# An antibody Fv against an actinomycete polyketide cyclase family protein

The target, a polyketide cyclase / dehydrase and lipid transport protein from Actinomycetes: MPLVVRTISLPVPAARAWDLIGDFAAVDRWMPGIDRLELRGGPPGTPEVERVVHSGGMEFVERLVAVDDAAMRMVYSMPDPPFPIAGHQATLAVTADPGGGCTVSWSARFEADDGVVEAVDEQMGTGAFQVGLDALAKWFDRAGRTS

The starting Fv: VH: QVQLVQSGAEVKKPGSSVKVSCKASGGTFFFPIIGWVRQAPGQGLEWVGSVLIVFNIANYARKFQGRVTITADKSSNIAYMELTSLRFEDTAVYYCARHVSDGDPDEDTRQRSFKLVWGQGTTVTVSS VL: QSALTQPPSASGSPGQSVTISCTGTYNNIRDRNYVSWYQQHAGKVPKLMIFEDSFRPSGVPDRFSGSKSGNTASLTVSGLQAEDEADYYCSSSKGKTGTKVFGGGTKLTVL

Here is the predicted structure of the unmutated complex.
């Protein structure tokens, strides 16, 4: 089963990173490339709520599967992805590092034909996950303006 | 900065085919789609179809199904629109276009730079 | 003939407001469809003015507004200026399939 993973180290405590990224309903606060975000299917932050991410003329419907604030981990899925994959599950997690920083891990598992796997790694791994994680570094460089 | 550069004007006879290219350059992000829109002289805009470049997945307007093929070459970032069995009514300017969402997040607005970038257009003239 | 009906023309004086309608059906305006509006000056490529019913792209002034009610979408141009004279097209896009249709266009004249 294919796995796409990207990670970044941040010079902030894990709880501070999680305060920003652990809100499923507010991904547009920190993730670039989102034109509009809407929620449906339940109260924000509860499983099975869905977020409809509008980006680049496309819709990505993502359903919250689980969130564990104590473990600083969330799992979401795309029940009807706009590209040829199945069984998609993504995990966004924060782990405290020795010495006071943290590591953010963003990953997805899915079923796809071999040629599709490379395209998903390029688009989702490089184009979305790495872009988003790099933007977190910028956000925390600027966090003094808001925290 | 995304730019779309299209191939040059074409003069074609009825019953032949035409293939227009659209090369995207600059900026890259999440799941690029190239759309195709045409405009006959003195007429309105008409959607032809689109392609999701990375996966080469196309959608077509019903009017053009069976005569249009839209493809993409992901390595070169070029989209193609081929229209066959040309008729006089196919005389039009053919545009490619792409939505672009760029710029850093701003907590106050949660808005990014969002725009639609157009190619310069390709005039296709069908005449005998 | 377009699946979306627009008036062929509209007019207003500088400083006034004008509203351009785009009427369709439940299946192409309401049921999981998103309306966009395009401005086209003579000889120029079209410009996106409104997307997803009511949102403005970057650089579009707030005097352009979009709305949707029932089977009708509307573009309102307030504070009308000479440069607003152009053709205006609505379109609808199905959210899942991404297929589009355009209206027939409205020529806006500034008097």
């Amino acid at each position: 089963m294919p796995l796409v993973v990207r990670t970044i180290s941040l010079p902030v405590p894990a709880a501070r990173a999680w305060d920003l990224i652990g809100d499923f309903a507010a991904v547009d606060r920190w993730m670039p490339g989102i034109d509009r975000l809407e929620l449906r299917g339940g109260p924000p932050g509860t499983p099975e709520v869905e977020r409809v991410v509008h980006s680049g003329g496309m819709e990505f419907v993502e359903r919250l599967v689980a969130v564990d604030d104590a473990a600083m981990r969330m799992v979401y899925s795309m029940p009807d992805p706009p590209f040829p994959i199945a069984g998609h599950q993504a995990t966004l997690a924060v782990t405290a590092d020795p010495g006071g920083g943290c590591t953010v891990s963003w990953s997805a598992r899915f079923e796809a034909d071999d040629g599709v796997v490379e395209a998903v790694d390029e688009q989702m791994g490089t184009g979305a996950f790495q872009v988003g994680l790099d933007a977190l570094a910028k956000w925390f460089d600027r966090a003094g303006r808001t925290s | 900065q995304v730019q779309l550069v299209q191939s040059g004007a074409e003069v074609k006879k009825p019953g032949s085919s035409v293939k227009v290219s659209c090369k995207a350059s600059g900026g890259t992000f999440f799941f690029p789609i190239i759309g195709w829109v045409r405009q006959a002289p003195g007429q309105g805009l008409e959607w032809v179809g689109s392609v999701l470049i990375v996966f080469n997945i196309a959608n077509y307007a019903r009017k053009f199904q069976g005569r249009v093929t839209i493809t993409a070459d992901k390595s070169s970032n070029i989209a193609y629109m081929e229209l066959t069995s040309l008729r006089f009514e196919d005389t039009a300017v053919y545009y490619c276009a792409r939505h672009v969402s760029d710029g850093d997040p701003d907590e106050d607005t949660r808005q990014r730079s969002f725009k639609l970038v157009w190619g310069q257009g390709t005039t296709v003239t069908v005449s005998s | 003939q377009s699946a979306l009906t627009q008036p062929p023309s509209a007019s207003g004086s500088p400083g006034q407001s004008v509203t351009i309608s785009c009427t369709g059906t439940y299946n192409n305006i309401r049921d999981r469809n998103y309306v966009s509006w395009y401005q086209q000056h003579a000889g120029k490529v079209p410009k996106l003015m409104i997307f997803e019913d009511s949102f403005r792209p970057s650089g579009v002034p707030d005097r352009f507004s979009g709305s949707k009610s029932g089977n009708t979408a509307s573009l309102t141009v307030s504070g009308l200026q000479a440069e607003d004279e152009a053709d205006y097209y609505c379109s609808s896009s199905k959210g899942k399939t991404g297929t589009k249709v355009f209206g027939g266009g409205t020529k806006l004249t500034v008097l």

Numbering is sequential along each chain, and binder residues are marked heavy or light. All structures and binding effects described here are computed predictions, not measurements.

The site on the target combines nonpolar side chains (Met58, Phe60, Phe83, Pro84, Val116, Ala119 and Val120) with a more polar stretch from Asp28 to Arg36. Heavy CDR-H1 and CDR-H2 cover the first region and CDR-H3 follows the second, while the light chain meets target Arg36, His54, Glu59 and Asp80. Each trial is compared with the parent sequence, meaning the best design so far.

## 1. Heavy F31M, heavy Q111N and light Y34T

Together, these substitutions are likely an improvement, and they enter the parent sequence. Heavy Met31 keeps the phenylalanine's contacts with target Phe60, Phe83 and Gln123 and also reaches Met58, perhaps because it is more flexible. Light Thr34 gives up the tyrosine's hydrogen bond to target Glu59 and most of its contact with His54. Heavy position 111 has no lasting partner before or after. The gain cannot be assigned to any one change.

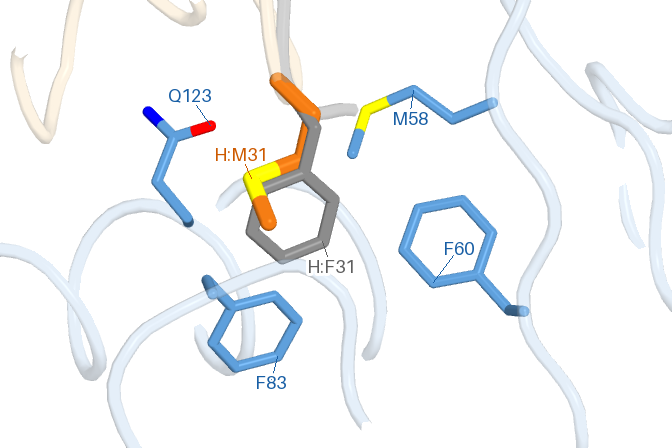
Heavy F31M, with the old side chain gray, the new one orange, and target Met58, Phe60, Phe83 and Gln123 blue. Dashes in these pictures mark polar contacts in a single prediction; the text counts only contacts that most of the models share.

## 2. Heavy L52N

It would seem that heavy L52N leaves predicted affinity much lower. The leucine in CDR-H2 rests against target Met58, whereas asparagine loses that contact and only grazes target Gln123. A polar amide is probably a poor cover for the hydrophobic methionine, and leucine stays.

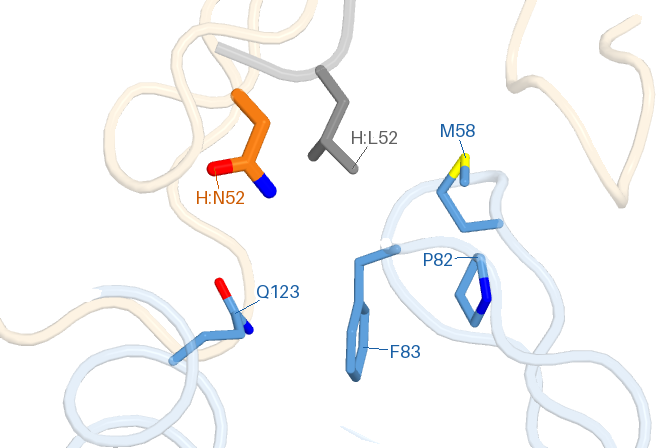
Heavy L52N with target Met58, Pro82, Phe83 and Gln123.

## 3. Heavy G103N

For this binder, heavy G103N is predicted to be roughly binding-neutral, and it is not kept. The glycine's main-chain hydrogen bond to target Gly33 gives way to a bond from asparagine to the backbone of target Ile34. Heavy Asp106 also gains a salt bridge to target Arg142. CDR-H3 appears to exchange polar contacts without net benefit.

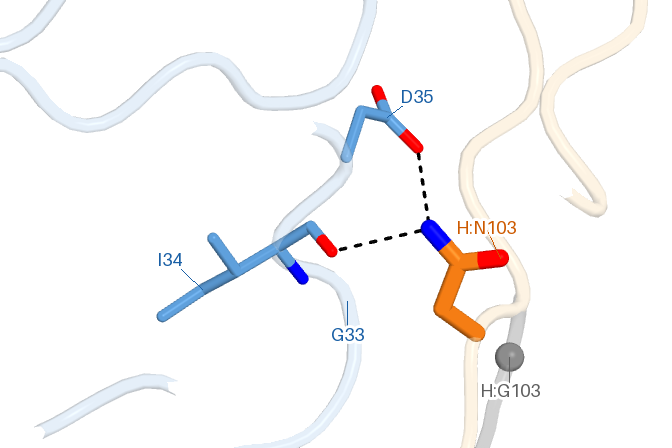
Heavy G103N beside target Gly33, Ile34 and Asp35.

## 4. Heavy F55M, heavy R110K and light K96R

Under this variant, interaction with the target is expected to be strongly disfavoured, so the parent sequence stands. Heavy Phe55 spans target Phe83, Pro84, Val116, Ala119, Val120 and Gln123, of which methionine retains only Phe83, Pro84 and Val120. Heavy Lys110 loses the arginine's salt bridge to target Asp28, while light Arg96 preserves the pairing with target Asp80. Losing the broad aromatic ring is a plausible cause, though it is not isolated.

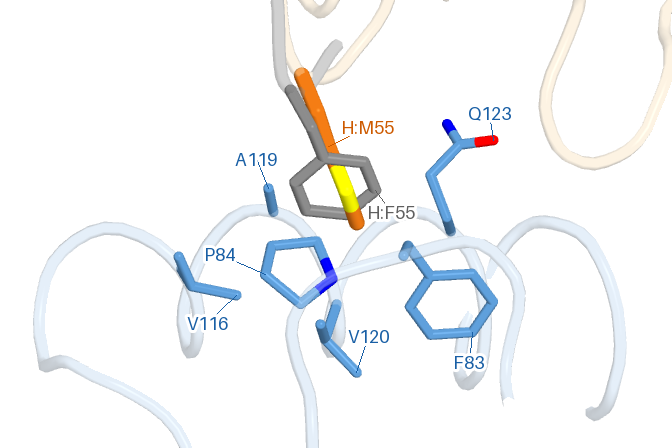
Heavy F55M with target Phe83, Pro84, Val116, Ala119, Val120 and Gln123.

## 5. Light G98F

Adding light G98F should make modelled binding tighter, and it joins the parent sequence. Glycine at this CDR-L3 position merely brushes target Gly57. Phenylalanine reaches target Met58, probably burying more of a side chain that the heavy chain already partly covers.

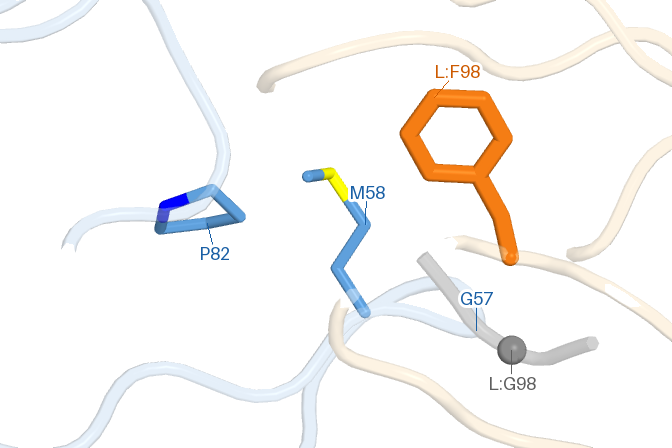
Light G98F with target Gly57, Met58 and Pro82.

## 6. Heavy F55I and heavy I57N

This pair is likely a large setback and is discarded. Heavy Ile55 still meets target Phe83, Pro84 and Ala119 but no longer reaches Val116 or Val120. Heavy Asn57 scarcely contacts target Pro84, against which isoleucine rested. Both substitutions thin the nonpolar contact of CDR-H2, and either could be responsible.

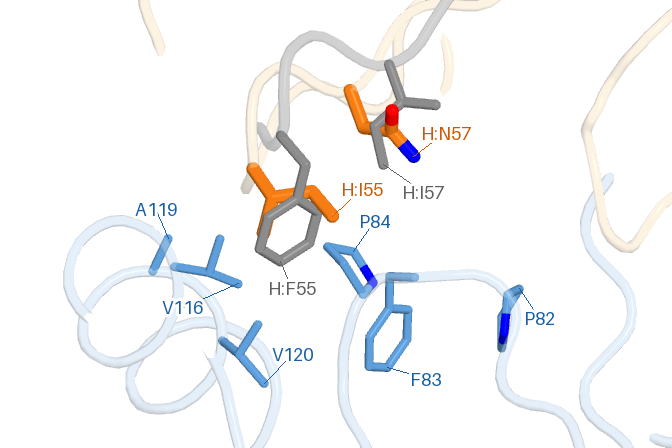
Heavy F55I and I57N with target Pro82, Phe83, Pro84, Val116, Ala119 and Val120.

## 7. Heavy S101T

Heavy S101T would seem to leave computed affinity lower, so serine stays. Both residues touch target Gly33 and hydrogen-bond to Asp35, but only serine also bonds to the backbone of target Gly56. Threonine's extra methyl group may keep the hydroxyl from serving both partners.

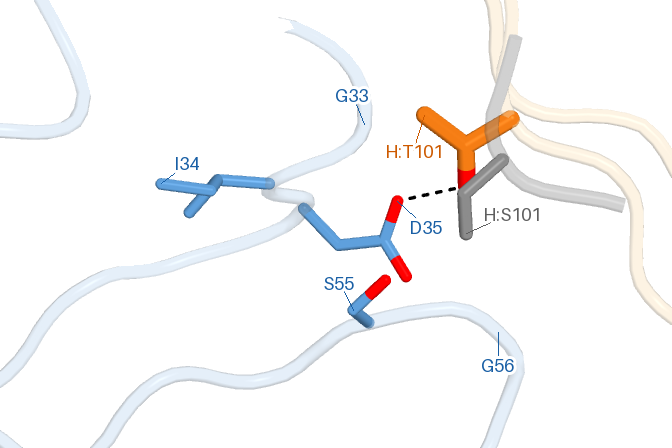
Heavy S101T among target Gly33, Ile34, Asp35, Ser55 and Gly56.

## 8. Light E52S

For this binder, light E52S has little predicted effect and is not adopted. The glutamate forms a salt bridge with target Arg36 and a hydrogen bond with His54. Serine loses both, but remains against Arg36 and bonds to it through its own backbone. The ion pair may do little more than repay the cost of desolvating its charges.

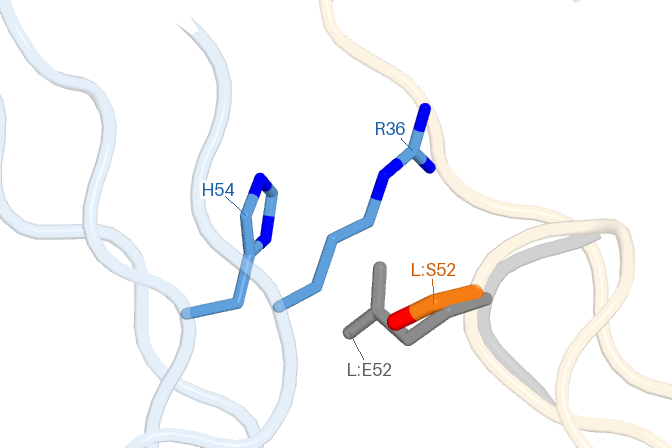
Light E52S with target Arg36 and His54.

## 9. Heavy G103N, heavy D104E and light N28Y

With these substitutions, the modelled interaction is strongly disfavoured, and none is kept. Heavy Asn103 bonds to the backbone of target Ile34 as well as Gly33, heavy Glu104 preserves the salt bridge to target Lys138, and light position 28 stays free of stable contacts. Elsewhere, heavy Leu52 parts from target Met58. The local contacts do not explain so large a loss.

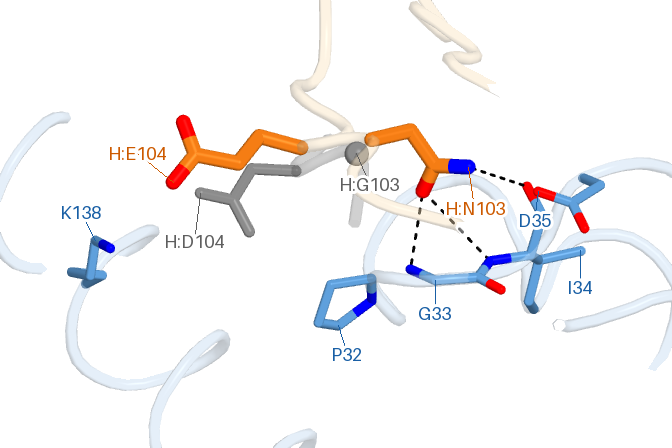
Heavy G103N and D104E with target Pro32, Gly33, Ile34, Asp35 and Lys138.

## 10. Heavy M31D

Adding heavy M31D should make predicted binding far weaker, and methionine is retained. Methionine lies against target Met58, Phe83 and Gln123, with a backbone hydrogen bond to the last. Aspartate holds none of these, and neighbouring heavy Phe30 loses target Gln123 and Ala128. A short carboxylate is probably too costly to bury in this nonpolar patch.

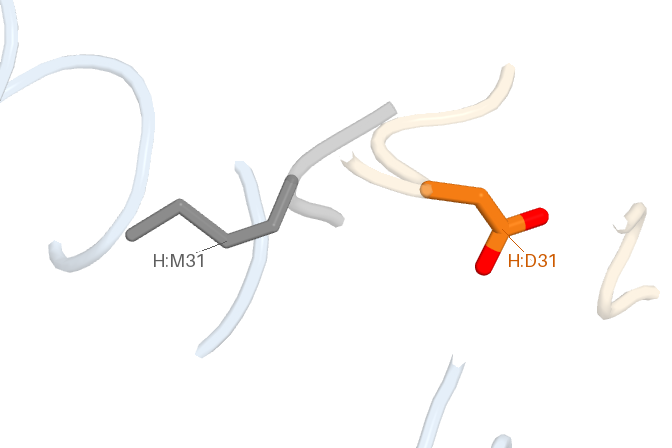
Heavy M31D, with the old binder laid onto the new pose and no target residue near enough to draw.

## 11. Heavy F114R

Heavy F114R is likely a wash, leaving the parent sequence unchanged. Arginine lies against target Asp35, as phenylalanine does, and adds a salt bridge to it. The attraction may be offset by the cost of desolvating and ordering a long, charged side chain.

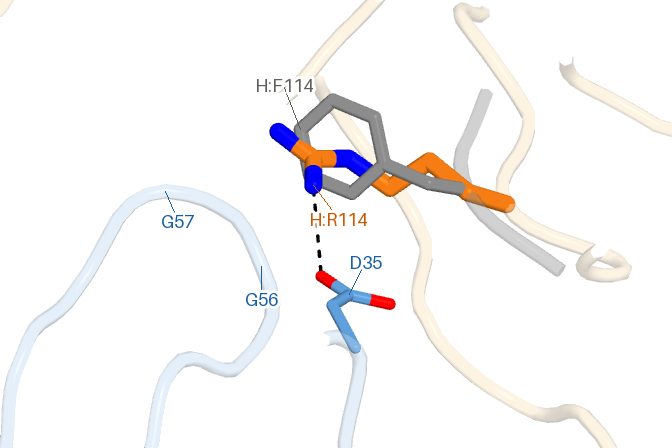
Heavy F114R with target Asp35, Gly56 and Gly57.

## 12. Heavy L52T, heavy F55L and heavy G103I

It would seem that this combination leaves predicted affinity much lower, and it is dropped. In the parent sequence, heavy Leu52 covers target Met58, heavy Phe55 spans the patch around target Phe83 and Val120, and heavy Gly103 bonds to target Gly33. The variant cannot be placed reliably on the target, so poorer packing by the smaller CDR-H2 residues is only a conjecture.

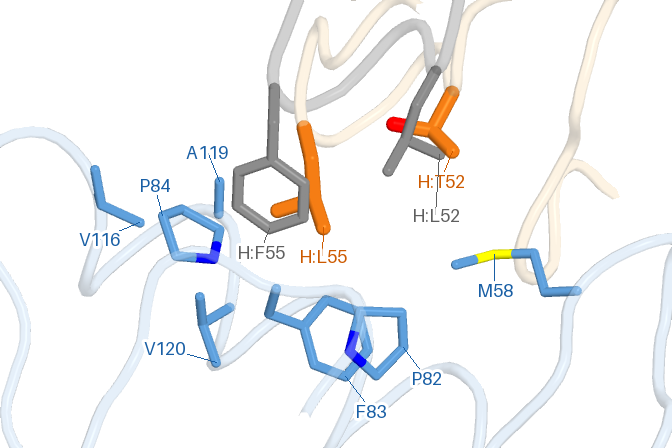
Heavy F55L and L52T with target Met58, Phe83, Pro84, Val116, Ala119 and Val120.

## 13. Heavy R110L, heavy S113H and light G95A

For this binder, the set is predicted to hinder binding and is not carried forward. Heavy Leu110 loses the arginine's contacts with target Asp28 and Arg29, including the salt bridge to Asp28. Heavy His113 gives up a marginal contact with target Asp35, while light Ala95 settles more firmly against target Glu59. The lost CDR-H3 contacts may matter, but the effects cannot be separated.

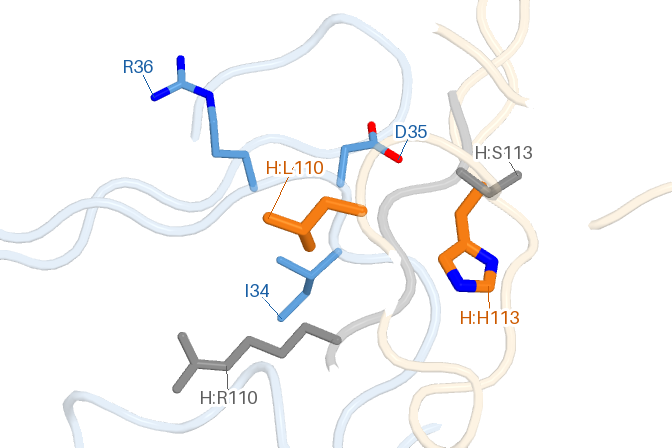
Heavy R110L and S113H near target Ile34, Asp35 and Arg36, with the old binder laid onto the new pose.

## 14. Heavy H99L, heavy P105V and heavy L116I

Under this variant, binding is expected to be strongly disfavoured, and the parent sequence stands. Heavy Leu99 keeps target Gly56 but loses Gly57. Heavy Val105 keeps target Trp30 and Pro32 but loses Arg29 and Met31, and heavy position 116 has no stable contact either way. Heavy Ser101 and Gly103 also lose their hydrogen bonds to the target backbone. Removing proline's rigid ring may loosen CDR-H3, although the other substitutions could contribute.

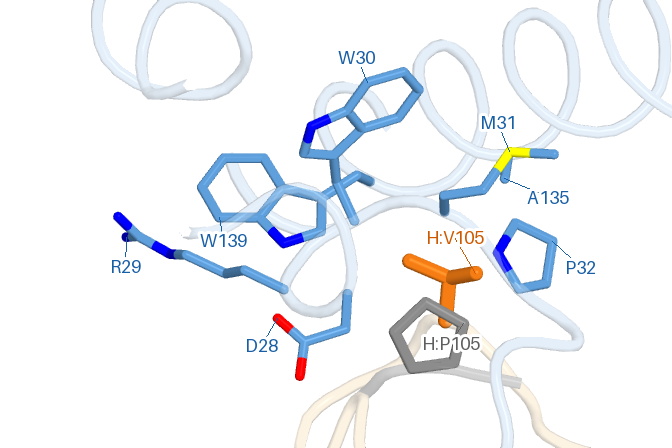
Heavy P105V with target Asp28 through Pro32, Ala135 and Trp139.

## 15. Light K96R and light K100Q

Adding this pair should make computed binding tighter, and both enter the parent sequence. Light Arg96 keeps the lysine's salt bridge to target Asp80, adds hydrogen bonds to the backbone of Asp80 and Pro81, and rests against Pro82. Light position 100 makes no lasting contact in either form. The guanidinium's ability to engage several acceptors is a plausible explanation, but a contribution from light K100Q cannot be excluded. The gain comes despite loss of the salt bridge between heavy Arg110 and target Asp28.

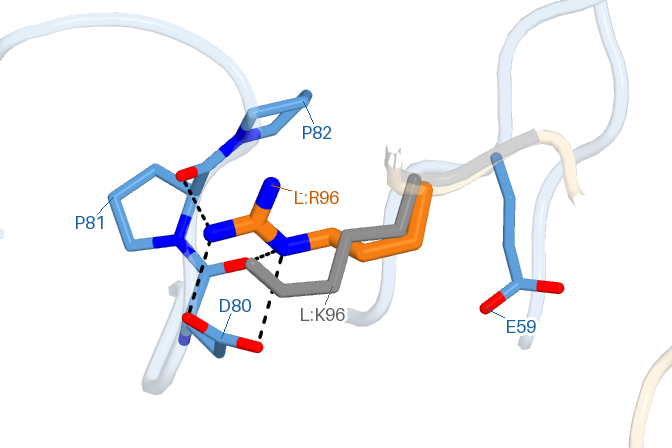
Light K96R with target Glu59, Asp80, Pro81 and Pro82.

## 16. Heavy F55Q and light T34G

These substitutions are likely a large setback, and neither is kept. Glutamine puts a polar amide in place of the extensively packed ring of heavy Phe55, whereas light Thr34 only skims target Arg36 and His54. The heavy substitution is therefore the likelier cause, but no dependable model of the complex emerges to show new contacts.

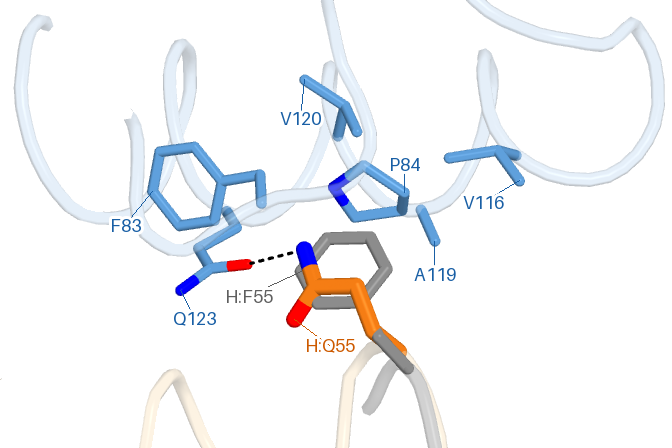
Heavy F55Q with target Phe83, Pro84, Val116, Ala119, Val120 and Gln123.

## 17. Heavy F55Y, heavy D104N and light F98V

This set would seem to leave modelled affinity far lower, and it is rejected. Heavy Tyr55 adds a hydroxyl to a ring in mostly nonpolar surroundings, light Val98 shrinks a partner of target Met58, and heavy Asn104 neutralises a residue that only grazes target Arg142. The binding geometry is too uncertain to show which matters.

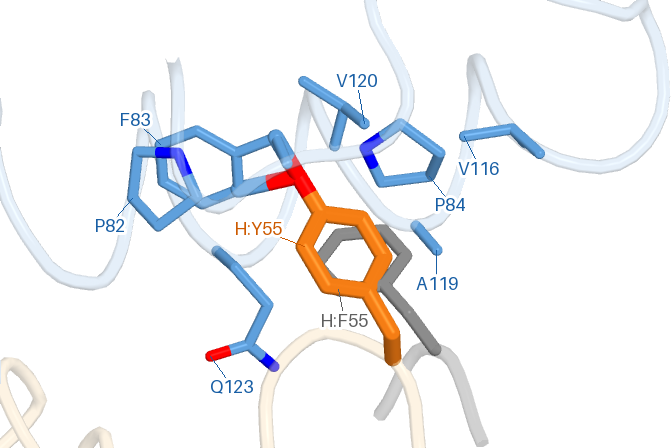
Heavy F55Y with target Pro82, Phe83, Pro84, Val116, Ala119, Val120 and Gln123.

## The resulting design and the target's preferences

The best design is that of trial 15: VH: QVQLVQSGAEVKKPGSSVKVSCKASGGTFFMPIIGWVRQAPGQGLEWVGSVLIVFNIANYARKFQGRVTITADKSSNIAYMELTSLRFEDTAVYYCARHVSDGDPDEDTRNRSFKLVWGQGTTVTVSS VL: QSALTQPPSASGSPGQSVTISCTGTYNNIRDRNTVSWYQQHAGKVPKLMIFEDSFRPSGVPDRFSGSKSGNTASLTVSGLQAEDEADYYCSSSKGRTFTQVFGGGTKLTVL

It carries heavy F31M and Q111N with light Y34T, K96R, G98F and K100Q. Its interface is modelled with confidence, and it is predicted to bind far better than the starting Fv.

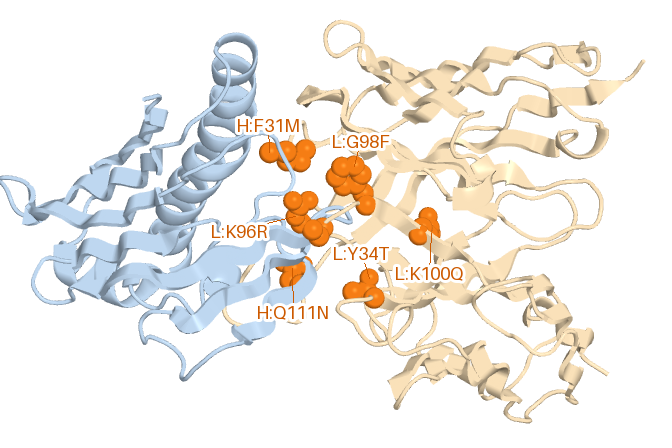
The final complex, with the target pale blue, the binder pale orange and side chains that differ from the start as orange spheres.

The predictions chiefly favour hydrophobic cover around target Met58 and Phe83: methionine at heavy 31, leucine at heavy 52 and phenylalanine at light 98. They also favour keeping heavy Phe55 between the target's Phe83 loop and Val120 helix. Every variant replacing it fares much worse, although none changes it alone.

Among the polar contacts, they favour a small hydroxyl at heavy 101, between target Asp35 and Gly56. Combined substitutions more tentatively support arginine at light 96, facing target Asp80, and proline at heavy 105.

The changes to avoid are charged or polar groups in the hydrophobic patch, smaller side chains there, and branching at heavy 101. Salt bridges alone are a poor guide, since removing one at light 52 or adding one at heavy 114 leaves predicted binding about the same.